User: What surface does my 93-residue minibinder cover? Its target is the Xanthomonas toxin co-regulated pilus biosynthesis protein Q C-terminal domain-containing protein.

Target: MEIPLYSSYVYQASPMDGTLKTMLERWARDSNMQLAYSIQSDYTLYAPVAKINTTSIQQAVAELSVVYAQEGVTVSAAGNRILVQPSSSLSGGASPAGSAK

Starting binder: SSSAAAKAALEFMKDLIKSGEWDSKDSREKHVKELMKLSDKDLEDLQKEVARESEDARRVVELMLKRKGISKKDKLFYLFFILLWLEEQEKRQ

In silico complex, binder last:
């Protein structure tokens, strides 16, 4: 929206983040949110993430969910929490598909 | 000096980004699979070629190289990310 009152954090990737989890840890820290990372795997930043540039956490996590859907990962935000979870848990399945530790 | 294969791979990666082929999931997987055929030496040279693109790219490649457990496939995805990110920075000025 066009009426920021000196407060807008911009959600965007930095090459220094390196991975999805590290970027989300930075977003959460910088925006005073909590990260609930509920999967065991981490992922490199896929190239479309470089295009994310928004002050809206809802838009940022929606874009991430599109990018990481191929990995079965959904990113969402509610209240002051960013949540990363398996896409299958949104369909009632709770088991992580990956075995990475 | 960097190998010819590494320089060709860099140009190939840049072309994929400019053409928009990198936006497709199937295209990303296909082309990374082909780049996985690079020798370890050629991949190392490719990392050096990406690092020469800018000071920021050099710093990020150095940090990538320090991370343990990063697979060859993930290194290639990360190198594409750096190149796209550099292009986005140029567009934004």
């Amino acid at each position: 929206m066009e009426i920021p009152l000196y407060s807008s954090y911009v959600y965007q990737a930095s090459p220094m983040d390196g991975t999805l989890k590290t970027m989300l840890e930075r977003w959460a820290r910088d925006s005073n949110m909590q990260l609930a990372y509920s999967i065991q795997s981490d992922y490199t930043l896929y190239a479309p993430v470089a295009k994310i540039n928004t002050t809206s956490i809802q838009q940022a996590v929606a874009e991430l969910s599109v990018v990481y859907a191929q990995e079965g990962v959904t990113v969402s935000a509610a209240g002051n929490r960013i949540l990363v979870q398996p896409s299958s848990s949104l369909s009632g399945g709770a088991s992580p598909a990956g075995s990475a530790k | 000096s960097s190998s010819a294969a590494a320089k060709a791979a860099l140009e190939f990666m840049k072309d994929l980004i400019k053409s928009g082929e990198w936006d497709s999931k199937d295209s990303r997987e296909k082309h990374v699979k082909e780049l996985m055929k690079l020798s370890d030496k050629d991949l190392e040279d490719l990392q050096k070629e990406v690092a020469r693109e800018s000071e920021d790219a050099r710093r990020v490649v150095e940090l990538m190289l320090k991370r343990k457990g990063i697979s060859k496939k993930d290194k290639l995805f990360y190198l594409f990310f750096i190149l796209l990110w550099l292009e986005e920075q140029e567009k934004r000025q």

Advisor: It covers a largely nonpolar patch around target Pro15, Met16 and Thr44 through Ala50, bordered by Lys51, Asn53 and Gln70. All structures and binding outcomes here are computed rather than measured. Each variant is compared with the reference, the best design so far.

User: What happens to affinity when binder aspartate 74 changes to asparagine?

Advisor: Predicted affinity holds steady, so the reference stays. Asp74 rests against target Thr44, while asparagine finds no stable contact. Neither that contact nor the charge seems essential.

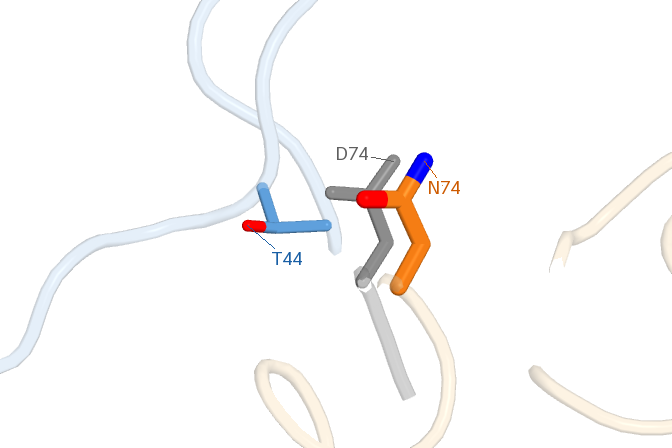
Aspartate 74 to asparagine beside target Thr44, with the old side chain gray, the new one orange and the target blue. Each close-up shows one of several predicted models, with close polar atoms joined by dashes; only those that persist from model to model count as bonds in the text.

User: Could glutamate 88 to aspartate cost the binder some grip?

Advisor: Yes, the predicted grip loosens. Glu88 lies against target Lys51. Aspartate keeps the charge but may lack the reach, although this variant cannot be placed reliably on the target.

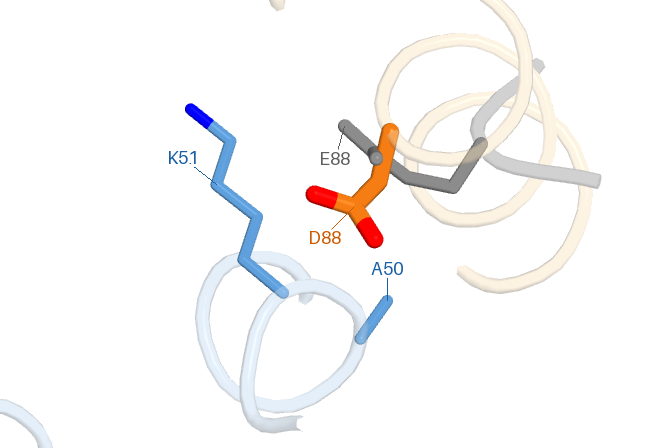
Glutamate 88 to aspartate, with target Ala50 and Lys51.

User: Does tryptophan 85 to lysine make the binder stick better?

Advisor: No, modelled binding is worse. Trp85 covers target Pro15, and a flexible, charged lysine probably suits proline less than an aromatic face does. The new arrangement is too uncertain to confirm that.

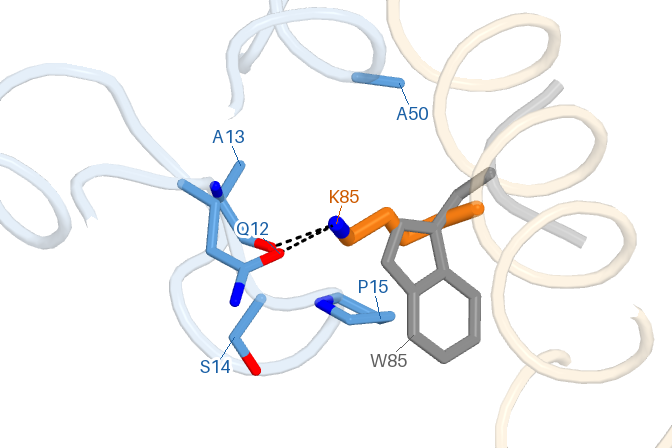
Tryptophan 85 to lysine, with target Gln12 through Pro15 and Ala50.

User: Is phenylalanine 81 to valine likely to strengthen binding?

Advisor: No, it is predicted to weaken it. Phe81 nestles among target Ala13, Pro15, Leu45, Ala47, Val49 and Ala50. Valine is presumably too small to fill this nonpolar site, though no dependable bound structure emerges.

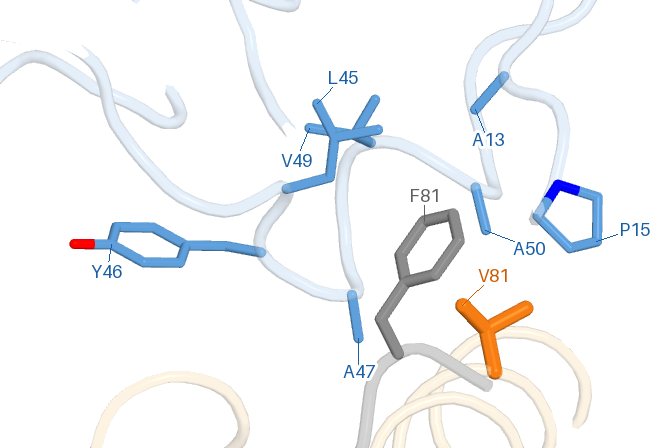
Phenylalanine 81 to valine, with target residues including Ala13, Pro15, Leu45 and Val49.

User: How do tryptophan 22 to methionine and leucine 63 to asparagine together change affinity?

Advisor: They raise predicted affinity greatly, and both enter the reference. Trp22 leans on target Ala47, whereas methionine only grazes Ala47 and Pro48. Asn63 keeps leucine's contact with target Met16, and binder Phe81 gains target Tyr46. These small shifts do not explain so large a gain, and neither change can be credited alone.

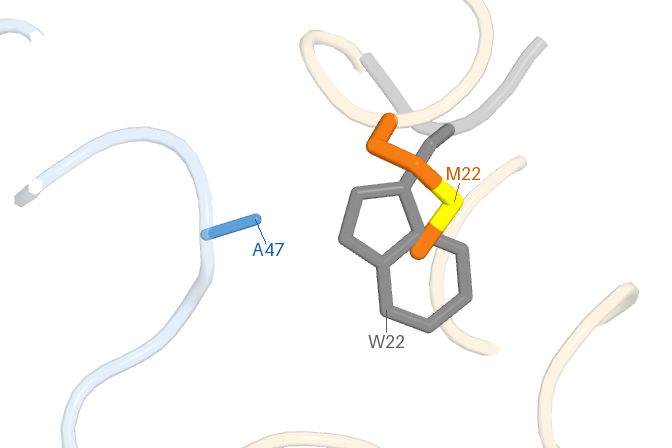
Tryptophan 22 to methionine, with target Ala47.

User: What happens to affinity with valine 60 to leucine plus arginine 67 to threonine?

Advisor: Computed affinity falls sharply. Binder residue 60 still meets target Pro15, while residue 67 goes from brushing target Gly18 and Thr19 to brushing Thr19 and Thr44. Despite some new contacts nearby, binder Asn63 loses target Met16, binder Phe77 loses target Tyr46, and binder Tyr78 loses its hydrogen bond to the target's Pro15 backbone. Either change might unsettle the fit.

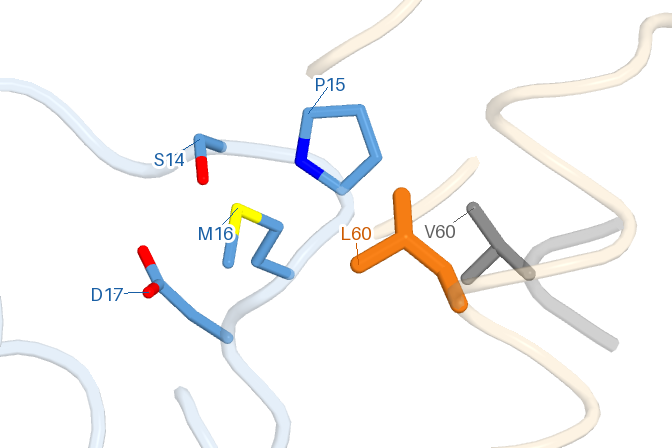
Valine 60 to leucine, with target Ser14 through Asp17.

User: Could valine 60 to phenylalanine cost the binder some grip?

Advisor: Yes, the modelled grip loosens. The ring keeps valine's contact with target Pro15 and adds Met16. Neighbouring contacts come and go, with binder Tyr78 losing its hydrogen bond to the target's Gly18 backbone and binder Phe81 losing target Tyr46. The extra bulk may displace the adjacent helix.

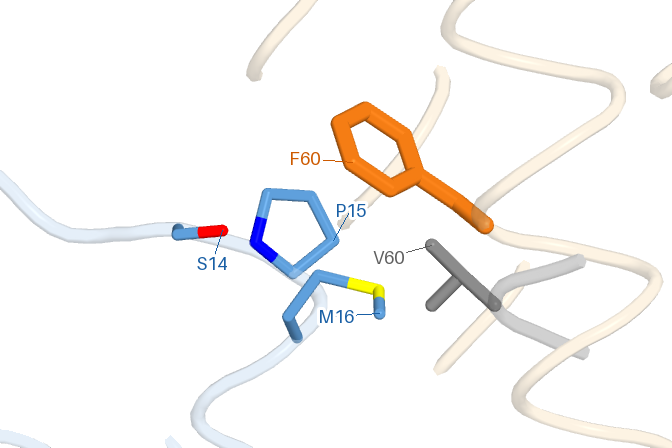
Valine 60 to phenylalanine, with target Ser14, Pro15 and Met16.

User: Does phenylalanine 80 to isoleucine make the binder stick better?

Advisor: No, predicted binding is far worse. Phe80 only skims target Ala47, and isoleucine has no lasting contact. Binder Phe77 and Tyr78 also lose contacts, suggesting that the ring supports their helix in a way a branched side chain cannot.

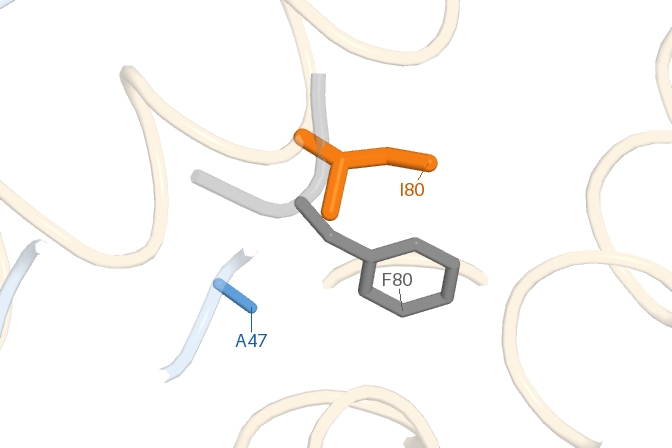
Phenylalanine 80 to isoleucine, with target Ala47.

User: Are aspartate 74 to histidine and arginine 92 to valine together likely to strengthen binding?

Advisor: No, they are expected to weaken it greatly. Histidine reduces Asp74's contact with target Thr44 to a graze. Arg92 hydrogen-bonds to target Gln12 and lies against Asn53, and short, nonpolar valine keeps neither partner. The two effects cannot be separated here.

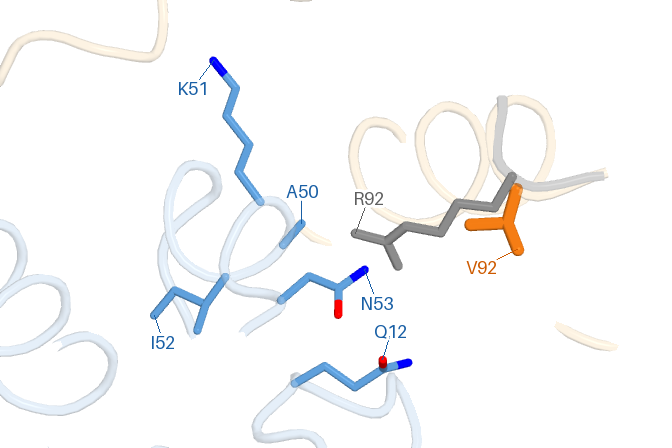
Arginine 92 to valine, with target Gln12 and Ala50 through Asn53.

User: How does leucine 84 to alanine change affinity?

Advisor: It raises predicted affinity, so Ala84 joins the reference. Leucine touches target Ala47, Ala50 and Lys51, while alanine keeps only Ala47. Binder Lys25 gains a hydrogen bond to the target's Gln70 backbone, though binder Glu29 nears the like-charged target Glu71. A small, helix-friendly residue may let the surfaces settle together better.

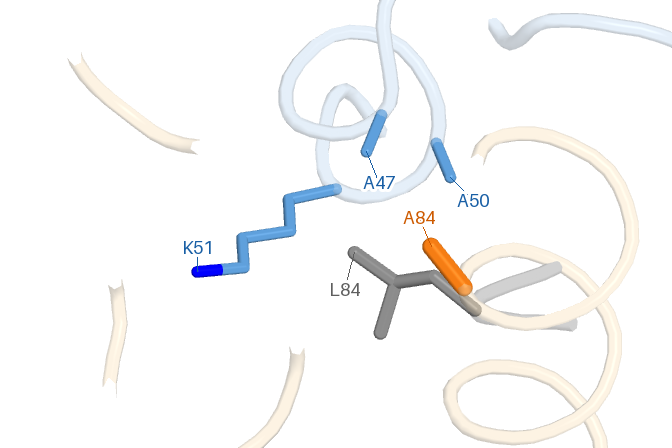
Leucine 84 to alanine, with target Ala47, Ala50 and Lys51.

User: What happens to affinity when phenylalanine 81 changes to aspartate?

Advisor: Predicted affinity falls steeply. Of the target cluster around the ring, aspartate retains only Leu45. It probably leaves a gap and puts charge in nonpolar surroundings. Like the valine result, this points to a need for hydrophobic bulk.

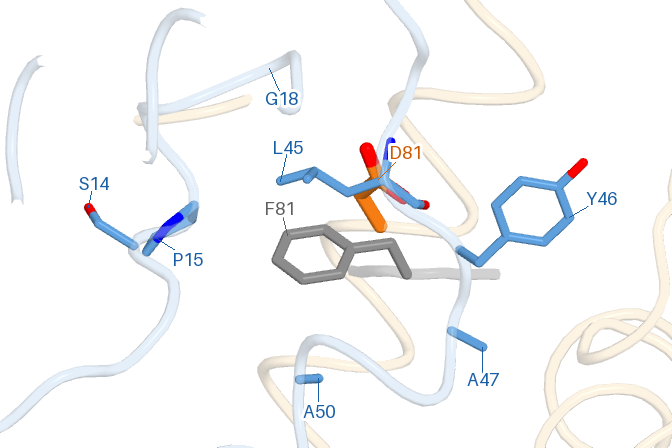
Phenylalanine 81 to aspartate, with target residues including Pro15, Leu45, Tyr46 and Ala50.

User: Could phenylalanine 77 to methionine cost the binder some grip?

Advisor: Yes, the computed grip loosens. Both side chains reach target Thr44 and Tyr46, but a flat ring may fit against the tyrosine better than a flexible chain. Binder Lys25 also loses a salt bridge with target Glu71.

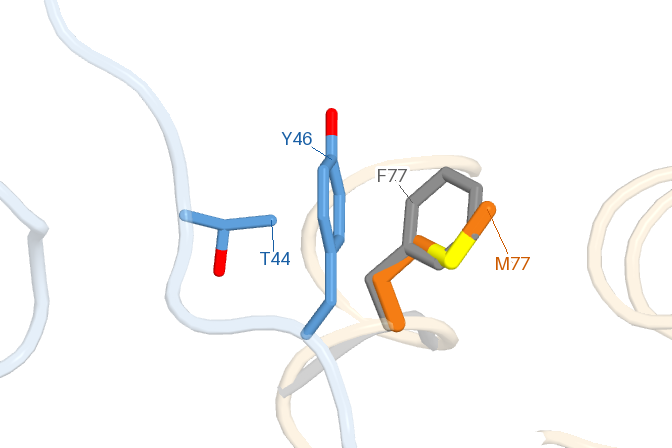
Phenylalanine 77 to methionine, with target Thr44 and Tyr46.

User: Does phenylalanine 80 to valine with arginine 92 to serine make the binder stick better?

Advisor: No, modelled binding worsens. Valine skims target Ala47 much as phenylalanine does, while serine gives up arginine's contact with target Asn53. Lost support at one position or lost reach at the other could be responsible.

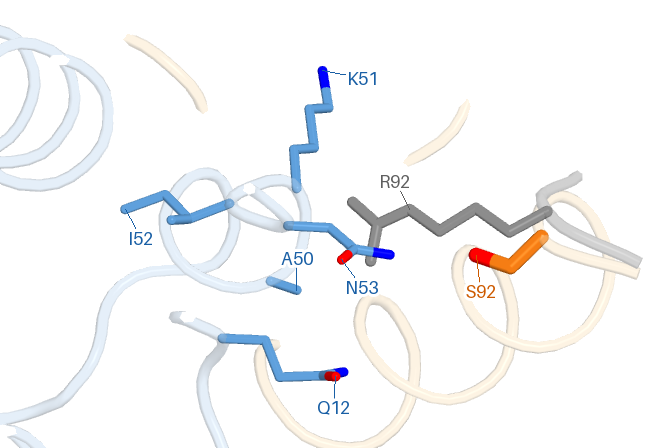
Arginine 92 to serine, with target Gln12 and Ala50 through Asn53.

User: Is methionine 22 to isoleucine with phenylalanine 80 to valine likely to strengthen binding?

Advisor: No, the prediction is weaker binding. Isoleucine sits more firmly on target Ala47 than methionine does, and binder residue 80 still only grazes it. Binder Arg28 loses a hydrogen bond to the target's Val67 backbone. Removing Phe80 is a plausible cause, but this pair does not isolate it.

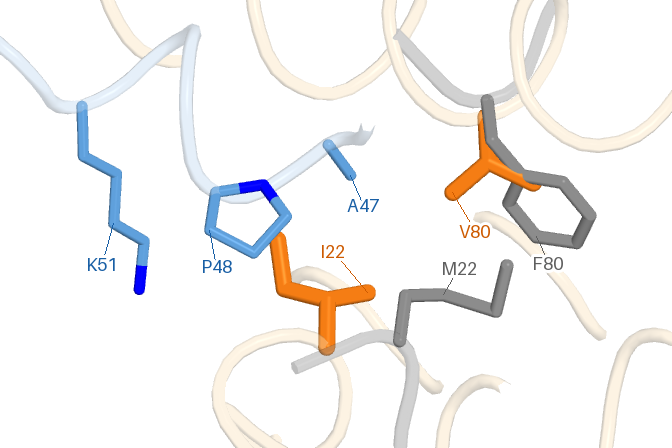
Methionine 22 to isoleucine and phenylalanine 80 to valine, with target Ala47, Pro48 and Lys51.

User: How does tyrosine 78 to asparagine change affinity?

Advisor: It raises computed affinity, and Asn78 is carried into the reference. Tyrosine hydrogen-bonds to the backbone of target Pro15 and Gly18 and rests on Gly18 and Leu45. Asparagine merely brushes target Gly18 and Thr44. Binder Asp23 gains target Pro48, but contacts are mostly lost and do not explain the improvement.

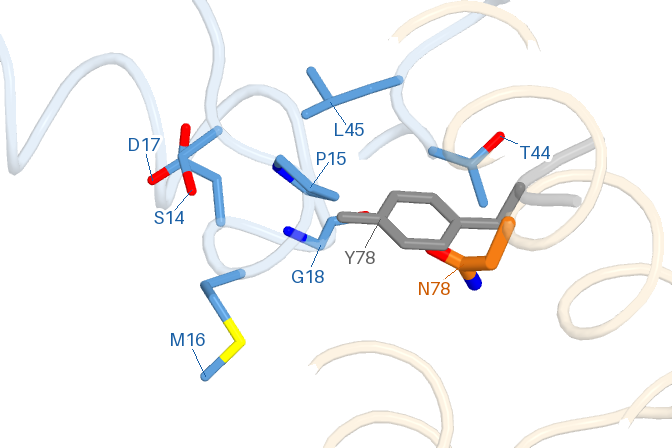
Tyrosine 78 to asparagine, with target Ser14 through Gly18, Thr44 and Leu45.

User: What happens to affinity with arginine 28 to isoleucine plus alanine 84 to methionine?

Advisor: Predicted affinity drops sharply. Arg28 lies against target Tyr46 and forms a salt bridge with Glu71, and isoleucine trades both for target Pro48. Methionine extends beyond target Ala47 to Ala50 and Lys51, as leucine does. The lost charge pair and the restored bulk may both contribute.

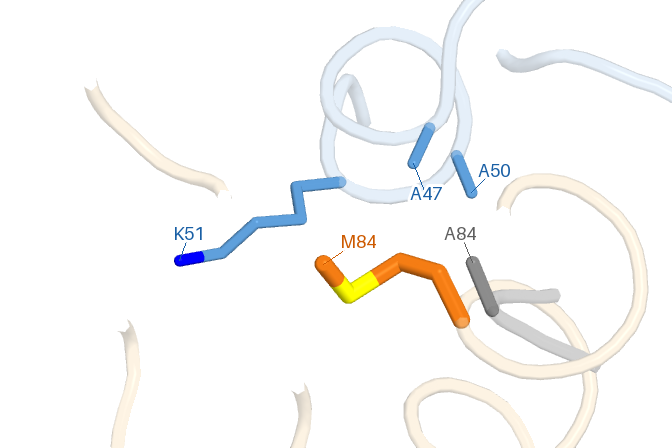
Alanine 84 to methionine, with target Ala47, Ala50 and Lys51.

User: Which design comes out best overall?

Advisor: The one combining tryptophan 22 to methionine, leucine 63 to asparagine, tyrosine 78 to asparagine and leucine 84 to alanine. It has a confidently modelled interface and is predicted to bind far better than the start.

Final binder: SSSAAAKAALEFMKDLIKSGEMDSKDSREKHVKELMKLSDKDLEDLQKEVARESEDARRVVENMLKRKGISKKDKLFNLFFILAWLEEQEKRQ

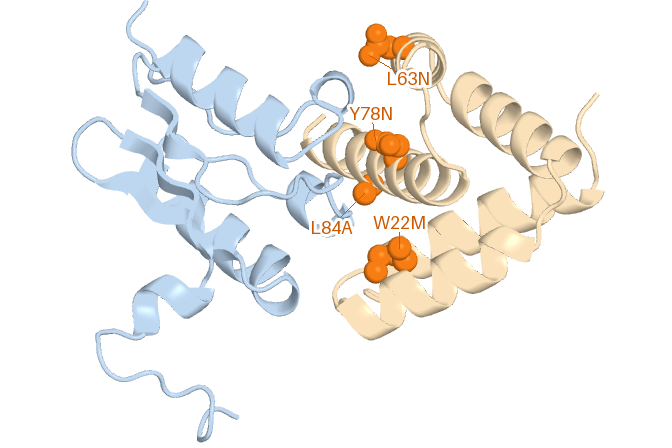
The final complex, with the target pale blue, the binder pale orange and side chains that differ from the start as orange spheres.

User: What does this target want from a binder?

Advisor: The predictions favor aromatic rings along one binder helix: Phe81 in the nonpolar cluster around target Leu45, Trp85 on target Pro15 and Phe77 against target Tyr46, with Phe80 apparently in support. At the rim they favor the long Glu88 beside target Lys51. Binder Arg28 near target Glu71 and binder Arg92 near target Asn53 also look worth keeping, though that evidence comes from paired changes.

Elsewhere on the binder, they favor the modest size of Val60, Asn78 and Ala84, along with Met22 and Asn63 as a pair, while position 74 tolerates asparagine. They argue against replacing those four rings, putting charge at 81, shortening Glu88, or enlarging 60 or 84 simply to touch more of the target.